Biochemist: The site on this actinomycete L,D-transpeptidase has a striking histidine, in a loop just ahead of a cysteine. We start with an antibody Fv against it.

The target is: MSPCPRTAAACVDLDGNRTWLQSGGRLSYGPVRMSHGKAGWETPRGTFQVTRKVRHEVSRLFNNAPMPYSVYFVGGIAFHEGDPTSASHGCIRLDQPAAATYFDRLHVGDTVVVF

The starting Fv is: VH: EVQLVQSGAEVKKPGESLKISCQAFGYTFTDGSIEWIRQMPGQGLEWIGLIDPGSSKANYNENFKGQATLSADKSSSTAYLQWSSLKASDTAMYFCARLTFDYDTYIMYSYWGQGTMVTVSS VL: DVVMTQTPLSLPVTPGEPASISCTSGQSLLDDEGITDLHWYLQKPGQSPKLLIYKVSDRASGVPDRFSGSGSGTDFTLKISRVEAEDVGVYFCSQATYEPRTFGQGTKLEIK

Predicted starting complex, target first:
Amino acid sequence: MSPCPRTAAACVDLDGNRTWLQSGGRLSYGPVRMSHGKAGWETPRGTFQVTRKVRHEVSRLFNNAPMPYSVYFVGGIAFHEGDPTSASHGCIRLDQPAAATYFDRLHVGDTVVVF
Amino acid sequence: EVQLVQSGAEVKKPGESLKISCQAFGYTFTDGSIEWIRQMPGQGLEWIGLIDPGSSKANYNENFKGQATLSADKSSSTAYLQWSSLKASDTAMYFCARLTFDYDTYIMYSYWGQGTMVTVSS
Amino acid sequence: DVVMTQTPLSLPVTPGEPASISCTSGQSLLDDEGITDLHWYLQKPGQSPKLLIYKVSDRASGVPDRFSGSGSGTDFTLKISRVEAEDVGVYFCSQATYEPRTFGQGTKLEIK
């Protein structure tokens, strides 16, 4: 797992449409299916930290769309519950069990690596 | 600062092939897709397709499958449009473009190349 | 393919007067995120198209306040509150909700 360092709590594989949680480099949840940003709305690659969490979020950036279990890590981009099979406007969309698990296990300051 | 620079105008005969380049400057080439759009004289815009330079995956308008081929060279930050077996009706201005949303400023930016005029005549 | 239909195709305007361009889509452009990727471009004579409005109503960087967009579902409008000479060109609506991305036929705005 060369692109996702041991220090990351969450790993996001954009080309593989999957993400997982880890502790000390050891898998703790997933991999699970996810969707990410479509052309023109690409999810940024890089190393980020969780900035805030909102359980019952509504996106003011995107017409007040519901974003349950939001875990933000770069700007207005979050993991949240949504359709993991179709591309988004940047956010990482997870089915409900995965979104709830990410919300419960990730904390502000945790490292998120998107590759 | 972001700039897309296309290769120069071309005059072709029916049946010949075409390869247009679009070199990207001012951003990380693999961070976003490059679209290709053509404009026939006095007419509207037609989307040809897009390529993700990171994965080299391309999506095509069904109308141009079998004619258009999109590719990207990461080492030169250059996208290419190839067109096989040109017809007179393929006479058009060909553009590369990038639409991108900046998640820090919450502003969408659009960058277009200057266009490559392709004239197909016998 | 989602057909985008613009009216009018030709729009002569007296300077200082308002202008309005209609764009209709063959199906709703509202996606499962509640977002509508309906964009407007202006192509000035001899230039590449430039983004004017995105997501129905958001002005692109550097676009004057006299340009506004509105609409929902299948019906969209671009308005210019007071046309200036520099506004001459062809206006295109475009949808990017579905692949292939499609464009309206264009509206040529001219000073009469």
């Amino acid at each position: 797992m060369s692109p996702c360092p041991r220090t990351a709590a969450a790993c996001v594989d954009l080309d593989g449409n999957r993400t997982w949680l880890q502790s000390g480099g050891r898998l703790s949840y997933g991999p699970v299916r996810m969707s990410h940003g479509k052309a023109g709305w690409e999810t940024p690659r890089g190393t980020f930290q969780v900035t805030r969490k909102v359980r019952h979020e509504v996106s003011r950036l995107f017409n007040n769309a519901p974003m349950p279990y939001s875990v933000y890590f770069v700007g207005g981009i979050a993991f949240h519950e949504g359709d993991p099979t179709s591309a988004s406007h940047g956010c990482i969309r997870l089915d409900q069990p995965a979104a709830a698990t990410y919300f419960d296990r990730l904390h502000v300051g945790d490292t998120v690596v998107v590759f | 600062e972001v700039q897309l620079v296309q290769s120069g105008a071309e005059v072709k005969k029916p049946g010949e092939s075409l390869k247009i380049s679009c070199q990207a400057f001012g951003y990380t080439f693999t961070d976003g897709s490059i679209e290709w759009i053509r404009q026939m004289p006095g007419q509207g815009l037609e989307w040809i397709g897009l390529i993700d330079p990171g994965s080299s995956k391309a999506n095509y308008n069904e109308n141009f499958k079998g004619q258009a081929t999109l590719s990207a060279d990461k080492s030169s930050s250059t996208a290419y449009l190839q067109w096989s077996s040109l017809k007179a009706s393929d006479t058009a201005m060909y553009f590369c473009a990038r639409l991108t949303f900046d998640y820090d400023t919450y502003i969408m930016y659009s960058y277009w190349g200057q266009g490559t005029m392709v004239t197909v005549s016998s | 393919d989602v057909v985008m239909t613009q009216t009018p195709l030709s729009l002569p305007v007296t300077p200082g007067e308002p202008a309005s361009i209609s764009c209709t889509s063959g199906q709703s452009l509202l996606d499962d995120e509640g977002i509508t990727d309906l964009h407007w471009y202006l192509q000035k004579p001899g230039q590449s198209p430039k983004l004017l409005i995105y997501k129905v109503s958001d002005r692109a960087s550097g676009v004057p306040d006299r340009f506004s967009g509105s609409g929902s579902g299948t019906d969209f409008t671009l308005k210019i509150s007071r046309v200036e000479a520099e506004d001459v060109g062809v206006y295109f609506c475009s949808q990017a909700t579905y692949e292939p991305r499609t464009f309206g036929q264009g509206t040529k705005l001219e000073i009469k």

Structural biologist: Every structure and binding effect here is computed, not measured. Numbering runs sequentially along each chain. Antibody residues are marked heavy or light; unmarked ones, like that histidine, His89, are the target's.

Biochemist: True or false: heavy p.Thr105Val with light p.Asp37Asn would cost some binding.

Structural biologist: True, the predicted loss is large. Heavy position 105 has no stable contact either way. Light Asp37 forms a salt bridge with Lys38 and a hydrogen bond with His89, whereas neutral asparagine only grazes Trp41 and His89. Light Ala96 also loses its backbone bond to Lys38. The missing charge is the likeliest cause.

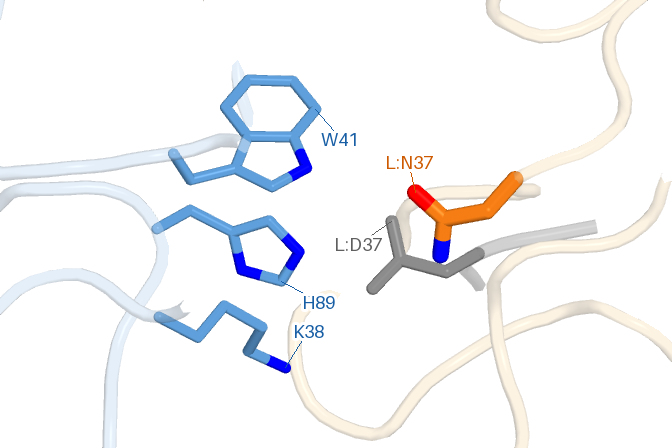
Light p.Asp37Asn near Lys38, Trp41 and His89, with the old side chain gray, the new one orange and target residues blue. Here and below, any dashes link polar atoms that lie close in one sampled model; a bond that most other predictions lack is treated as absent in the text.

Biochemist: Any binding benefit from light p.Asp31Tyr with light p.Ala96Ser?

Structural biologist: None; they're a predicted liability. Light Asp31 hardly reaches His89, while tyrosine rests against it and bonds to the Ala87 backbone. Light Ser96 keeps the backbone bond to Lys38. But light Glu33 comes away from Arg93, so the bulky ring may disturb its own loop.

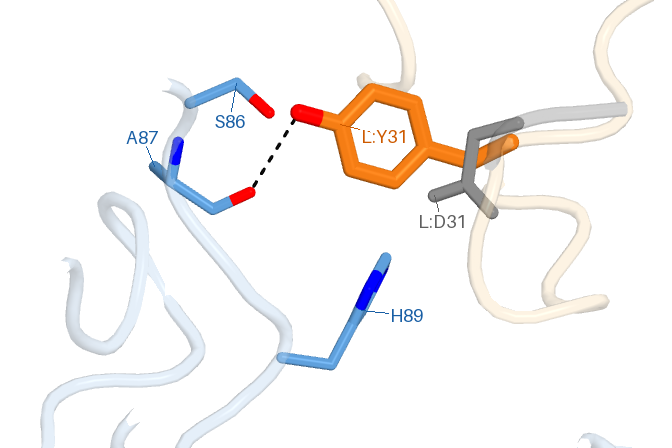
Light p.Asp31Tyr beside Ser86, Ala87 and His89.

Biochemist: Is the variant with light p.Ile35Met and light p.Asp37Leu a stronger binder?

Structural biologist: No, it's predicted to be far weaker, with no reliable placement on the target. Light Ile35 normally lies against Phe62 and His89. Leucine at light 37 can supply neither the salt bridge nor the hydrogen bond, which plausibly matters more than exchanging one hydrophobic residue for another.

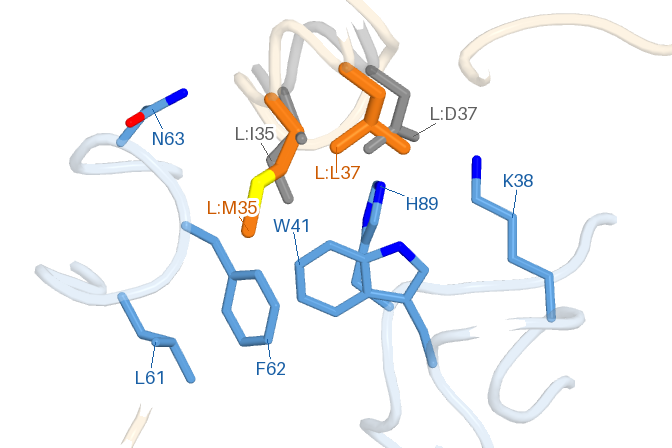
Light p.Ile35Met and p.Asp37Leu with Lys38, Phe62 and His89.

Biochemist: With heavy p.Asp31Asn and light p.Glu33Leu, does it bind less or more avidly than the working design?

Structural biologist: Much less avidly, the prediction says, and its position is uncertain. Heavy Asp31 only brushes Glu42. Light Glu33, however, fits against Ser88, His89 and Arg93, hydrogen-bonding to both the ring and backbone of His89. I suspect leucine is too nonpolar for that niche.

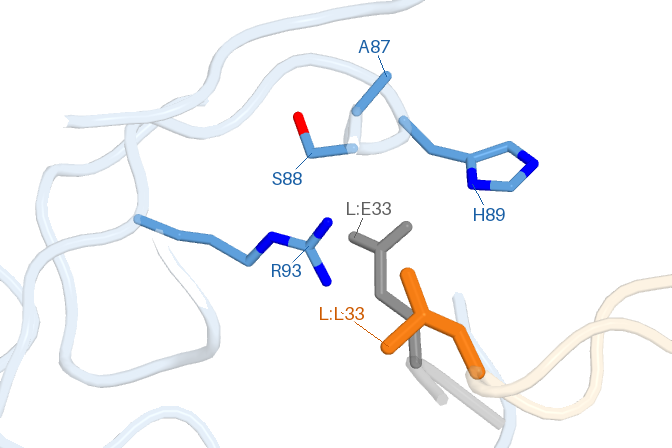
Light p.Glu33Leu among Ser88, His89 and Arg93.

Biochemist: True or false: heavy p.Ser33Gly with light p.Asp32Glu would sacrifice binding.

Structural biologist: True, predicted binding falls. Heavy Gly33 preserves the backbone bond to Glu42. The longer light Glu32 keeps the Arg93 salt bridge and avoids the like-charged Asp83, but drops the hydrogen bond to Ser86. Aspartate's shorter reach may fit better, or glycine may loosen the heavy loop.

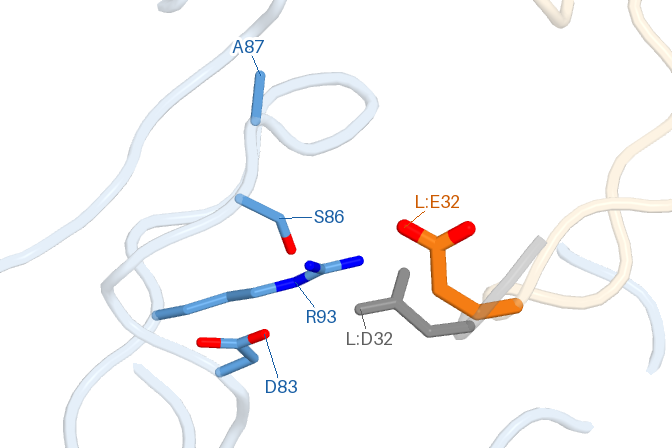
Light p.Asp32Glu near Asp83, Ser86 and Arg93.

Biochemist: Does binding benefit from light p.Asp32His with light p.Asp37Gln?

Structural biologist: No, they're a severe predicted liability, leaving no trustworthy model of the complex. Together they remove the carboxylates that pair with Arg93 and Lys38. Both replacements can hydrogen-bond, but that apparently isn't enough here.

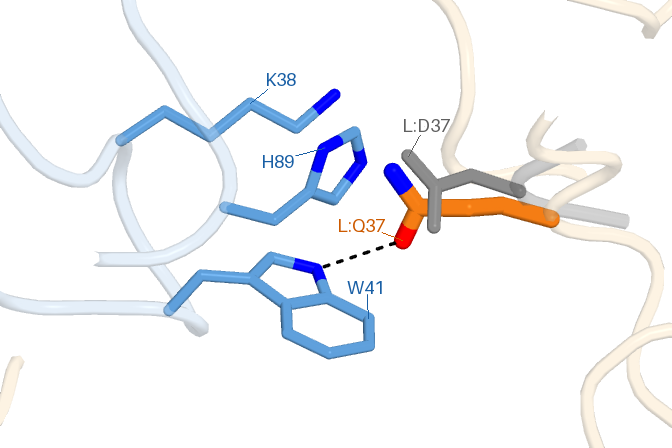
Light p.Asp37Gln near Lys38, Trp41 and His89.

Biochemist: Do heavy p.Pro53Thr and heavy p.Ser56Gly make a stronger binder?

Structural biologist: No, it's expected to bind about as well. Neither CDR-H2 position engages the target consistently, before or after, which probably explains the indifference. The starting sequence remains the working design.

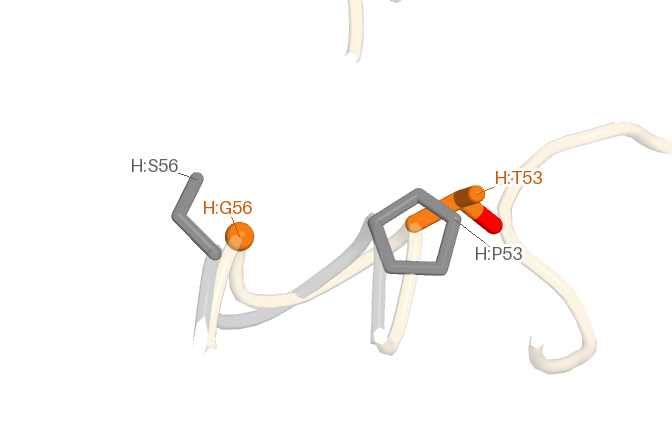
Heavy p.Pro53Thr and p.Ser56Gly, with no target residue close enough to draw.

Biochemist: Less or more avid with heavy p.Gly54Tyr and light p.Ile35Met?

Structural biologist: More avid, by prediction, and this becomes the working design. Heavy Gly54 offers no lasting contact, whereas tyrosine reaches Asp15 and Arg45. Flexible light Met35 retains Phe62 and His89 and adds Trp41, which heavy Tyr103 now touches too. Either mutation could help by covering more surface. Methionine's acceptance also points toward light Leu37 in the earlier pairing.

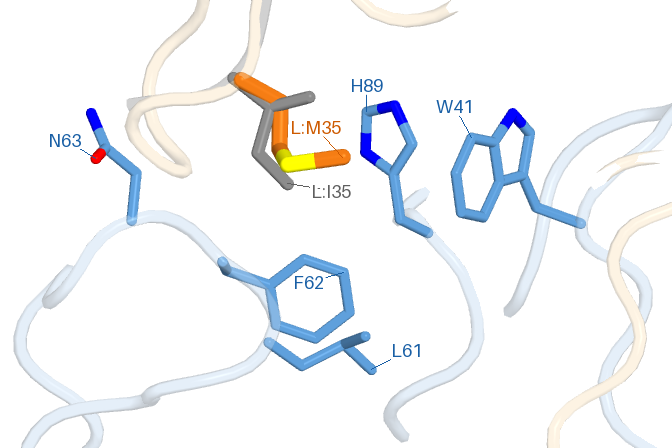
Light p.Ile35Met among Trp41, Phe62 and His89.

Biochemist: True or false: heavy p.Ser55Pro with light p.Gly34Arg would cost binding.

Structural biologist: True, the modelled binding weakens. Light Gly34 skims Phe62 and Asn63; arginine adds hydrogen bonds at Asn63 and Asn64 and contact with Ala65. Proline presses on Asp15, which heavy Ser55 scarcely met, but heavy Tyr54 loses that contact. Proline may distort the loop, though the contacts don't settle it.

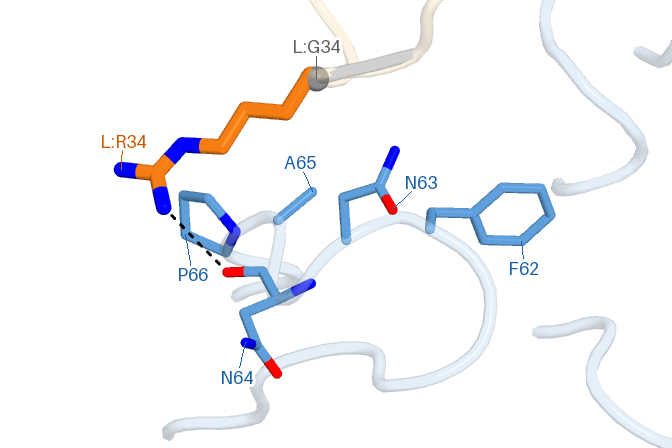
Light p.Gly34Arg beside Asn63, Asn64 and Ala65.

Biochemist: Any benefit from heavy p.Met108Arg with light p.Gly34Tyr?

Structural biologist: Yes, a predicted benefit, and both join the working design. Heavy Arg108 lies against Trp41 as methionine did, and adds a hydrogen bond to the Gly40 backbone. Light Tyr34 makes a backbone bond to Asn63 and covers Ala65 and Pro66, a nonpolar patch suited to a ring. CDR-H3 also resettles, losing backbone bonds at Gly40 and Trp41 and gaining one at Gly76, so the credit can't be divided.

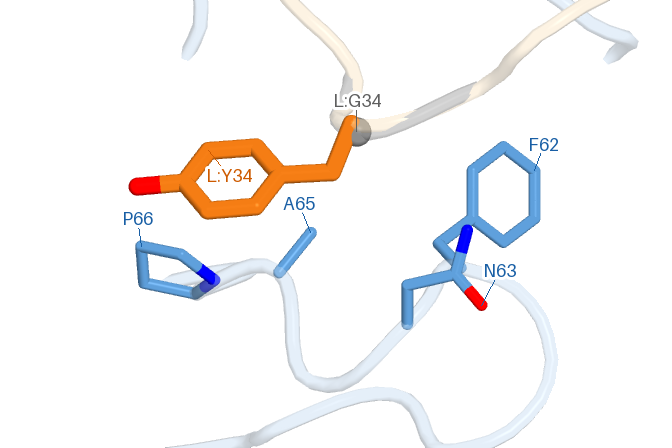
Light p.Gly34Tyr beside Asn63, Ala65 and Pro66.

Biochemist: Is the variant with heavy p.Tyr106Phe and heavy p.Arg108Trp stronger?

Structural biologist: No, far weaker in the prediction. Heavy Tyr106 nestles among Trp41, Leu61, Phe62, Gly76, Ile77 and His89, bonding to the His89 backbone. Phenylalanine, lacking the hydroxyl, makes only glancing contacts. Heavy Trp108 touches Gly40 and Trp41 but loses arginine's hydrogen bond. The hydroxyl may anchor the ring, or tryptophan may crowd it out.

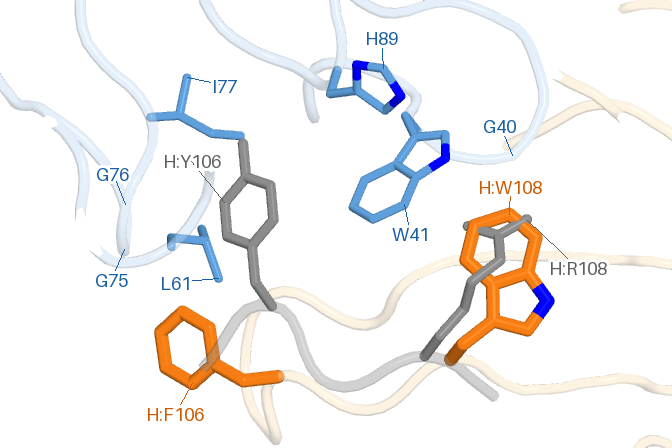
Heavy p.Tyr106Phe and p.Arg108Trp near Gly40, Trp41, Leu61 and His89.

Biochemist: Would heavy p.Ser33Asp with light p.Lys55Asn bind less or more avidly?

Structural biologist: Much less avidly, as modelled. Heavy Ser33 hydrogen-bonds to Glu42; aspartate keeps only the backbone bond and brings negative charges together. Light Lys55 lies along Trp41, which the shorter asparagine hardly reaches. Heavy Tyr106 also slips off Trp41 and Phe62. Repulsion and lost packing could both contribute.

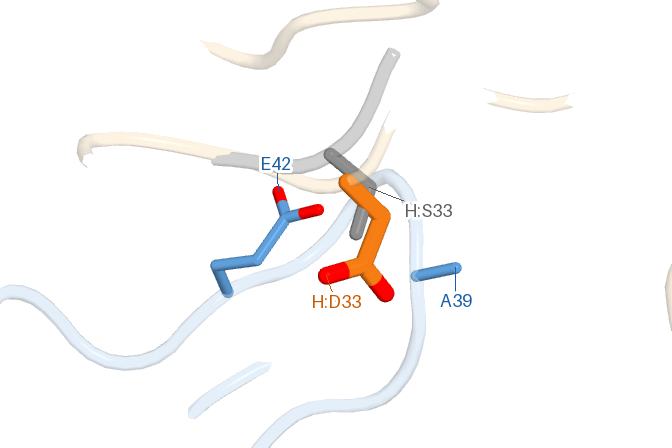
Heavy p.Ser33Asp beside Ala39 and Glu42.

Biochemist: True or false: heavy p.Tyr103His with heavy p.Tyr106His would give up some binding.

Structural biologist: True, a loss is predicted. Heavy His103 keeps Ile77 and the Gly76 bond and adds bonds to the Trp41 and Glu42 backbones, but leaves Pro44. Heavy His106 retains only Leu61. Smaller, more polar rings seem to fill this largely hydrophobic surface poorly.

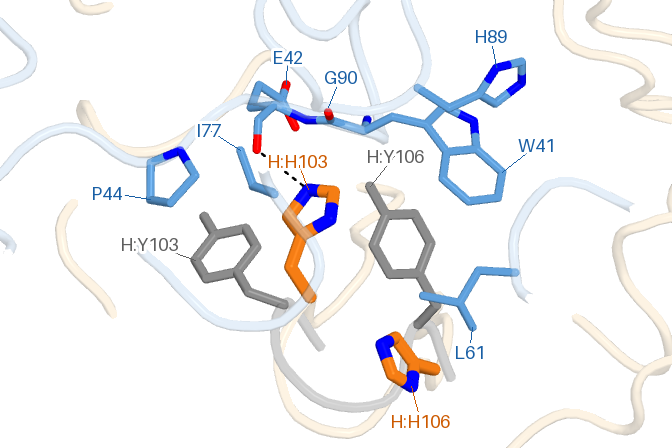
Heavy p.Tyr103His and p.Tyr106His near Trp41, Pro44, Leu61 and Ile77.

Biochemist: Any benefit from heavy p.Leu99Ser with light p.Met35Asn?

Structural biologist: Yes, predicted binding improves, and both are carried forward. Heavy Leu99 grazes Gly40; serine grazes Gly40 and Glu42. Light Asn35 keeps Phe62 and His89 but gives up Trp41, and heavy Ser33 loses its side-chain bond to Glu42. These contacts don't explain the gain.

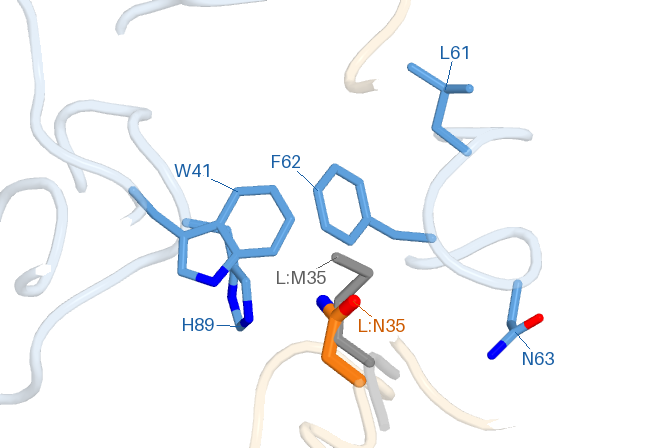
Light p.Met35Asn near Trp41, Phe62 and His89.

Biochemist: Is it a stronger binder with heavy p.Ser33His and heavy p.Tyr103Ala?

Structural biologist: No, it's computed to be much weaker. Heavy His33 adds contact with Ala39 and Glu42, including a hydrogen bond. Heavy Ala103 keeps Val74, Ile77 and the Gly76 backbone bond but can't reach Pro44, and heavy Tyr106 loses its packing against His89. Removing the ring probably leaves the loop undersupported, although histidine may share the blame.

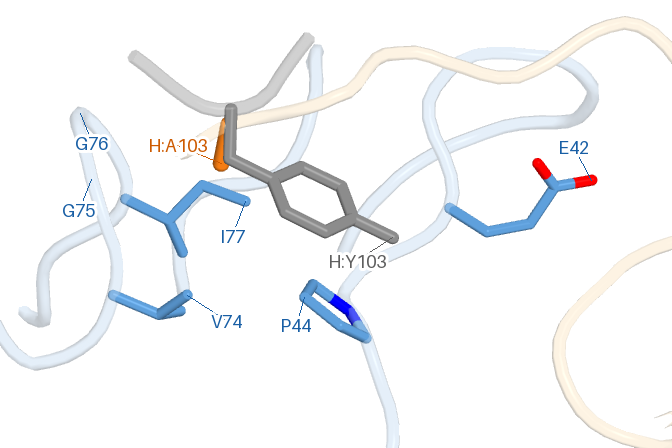
Heavy p.Tyr103Ala near Pro44, Val74, Gly76 and Ile77.

Biochemist: Which design comes out best overall?

Structural biologist: The one with heavy p.Gly54Tyr, p.Leu99Ser and p.Met108Arg, plus light p.Gly34Tyr and p.Ile35Asn. It's predicted to bind far better than the start, with a confidently modelled interface.

Its sequence is: VH: EVQLVQSGAEVKKPGESLKISCQAFGYTFTDGSIEWIRQMPGQGLEWIGLIDPYSSKANYNENFKGQATLSADKSSSTAYLQWSSLKASDTAMYFCARSTFDYDTYIRYSYWGQGTMVTVSS VL: DVVMTQTPLSLPVTPGEPASISCTSGQSLLDDEYNTDLHWYLQKPGQSPKLLIYKVSDRASGVPDRFSGSGSGTDFTLKISRVEAEDVGVYFCSQATYEPRTFGQGTKLEIK

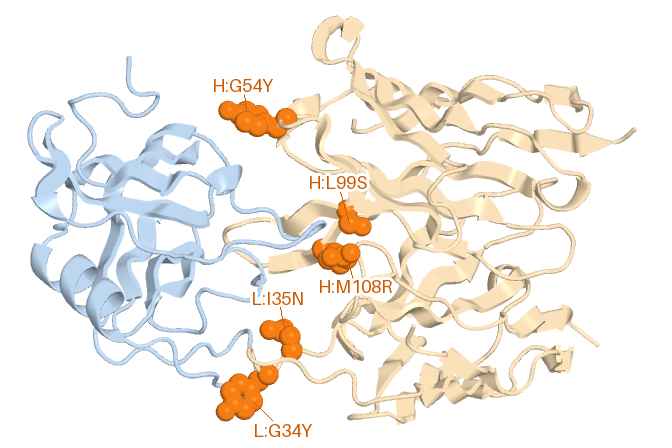
The final complex, with the target pale blue, the binder pale orange and side chains that differ from the start as orange spheres.

Biochemist: So what does this target want from a binder?

Structural biologist: The predictions favor an acidic CDR-L1 around His89: light Asp32 pairing with Arg93, light Glu33 bonding to His89, and light Asp37 pairing with Lys38. They also favor an aromatic CDR-H3, with heavy Tyr103 over Pro44 and Ile77, heavy Tyr106 reaching the His89 backbone, and heavy Phe101 against Trp41. Long side chains at heavy 108 and light 55 flank that tryptophan. At the edges, tyrosines at heavy 54 and light 34 cover Arg45 and Ala65, while light 35 accepts polar or nonpolar residues.

Since mutations come in pairs, individual roles remain inferences. Still, the predictions argue against neutralizing those three acids, shrinking the CDR-H3 tyrosines, or placing a negative charge beside Glu42.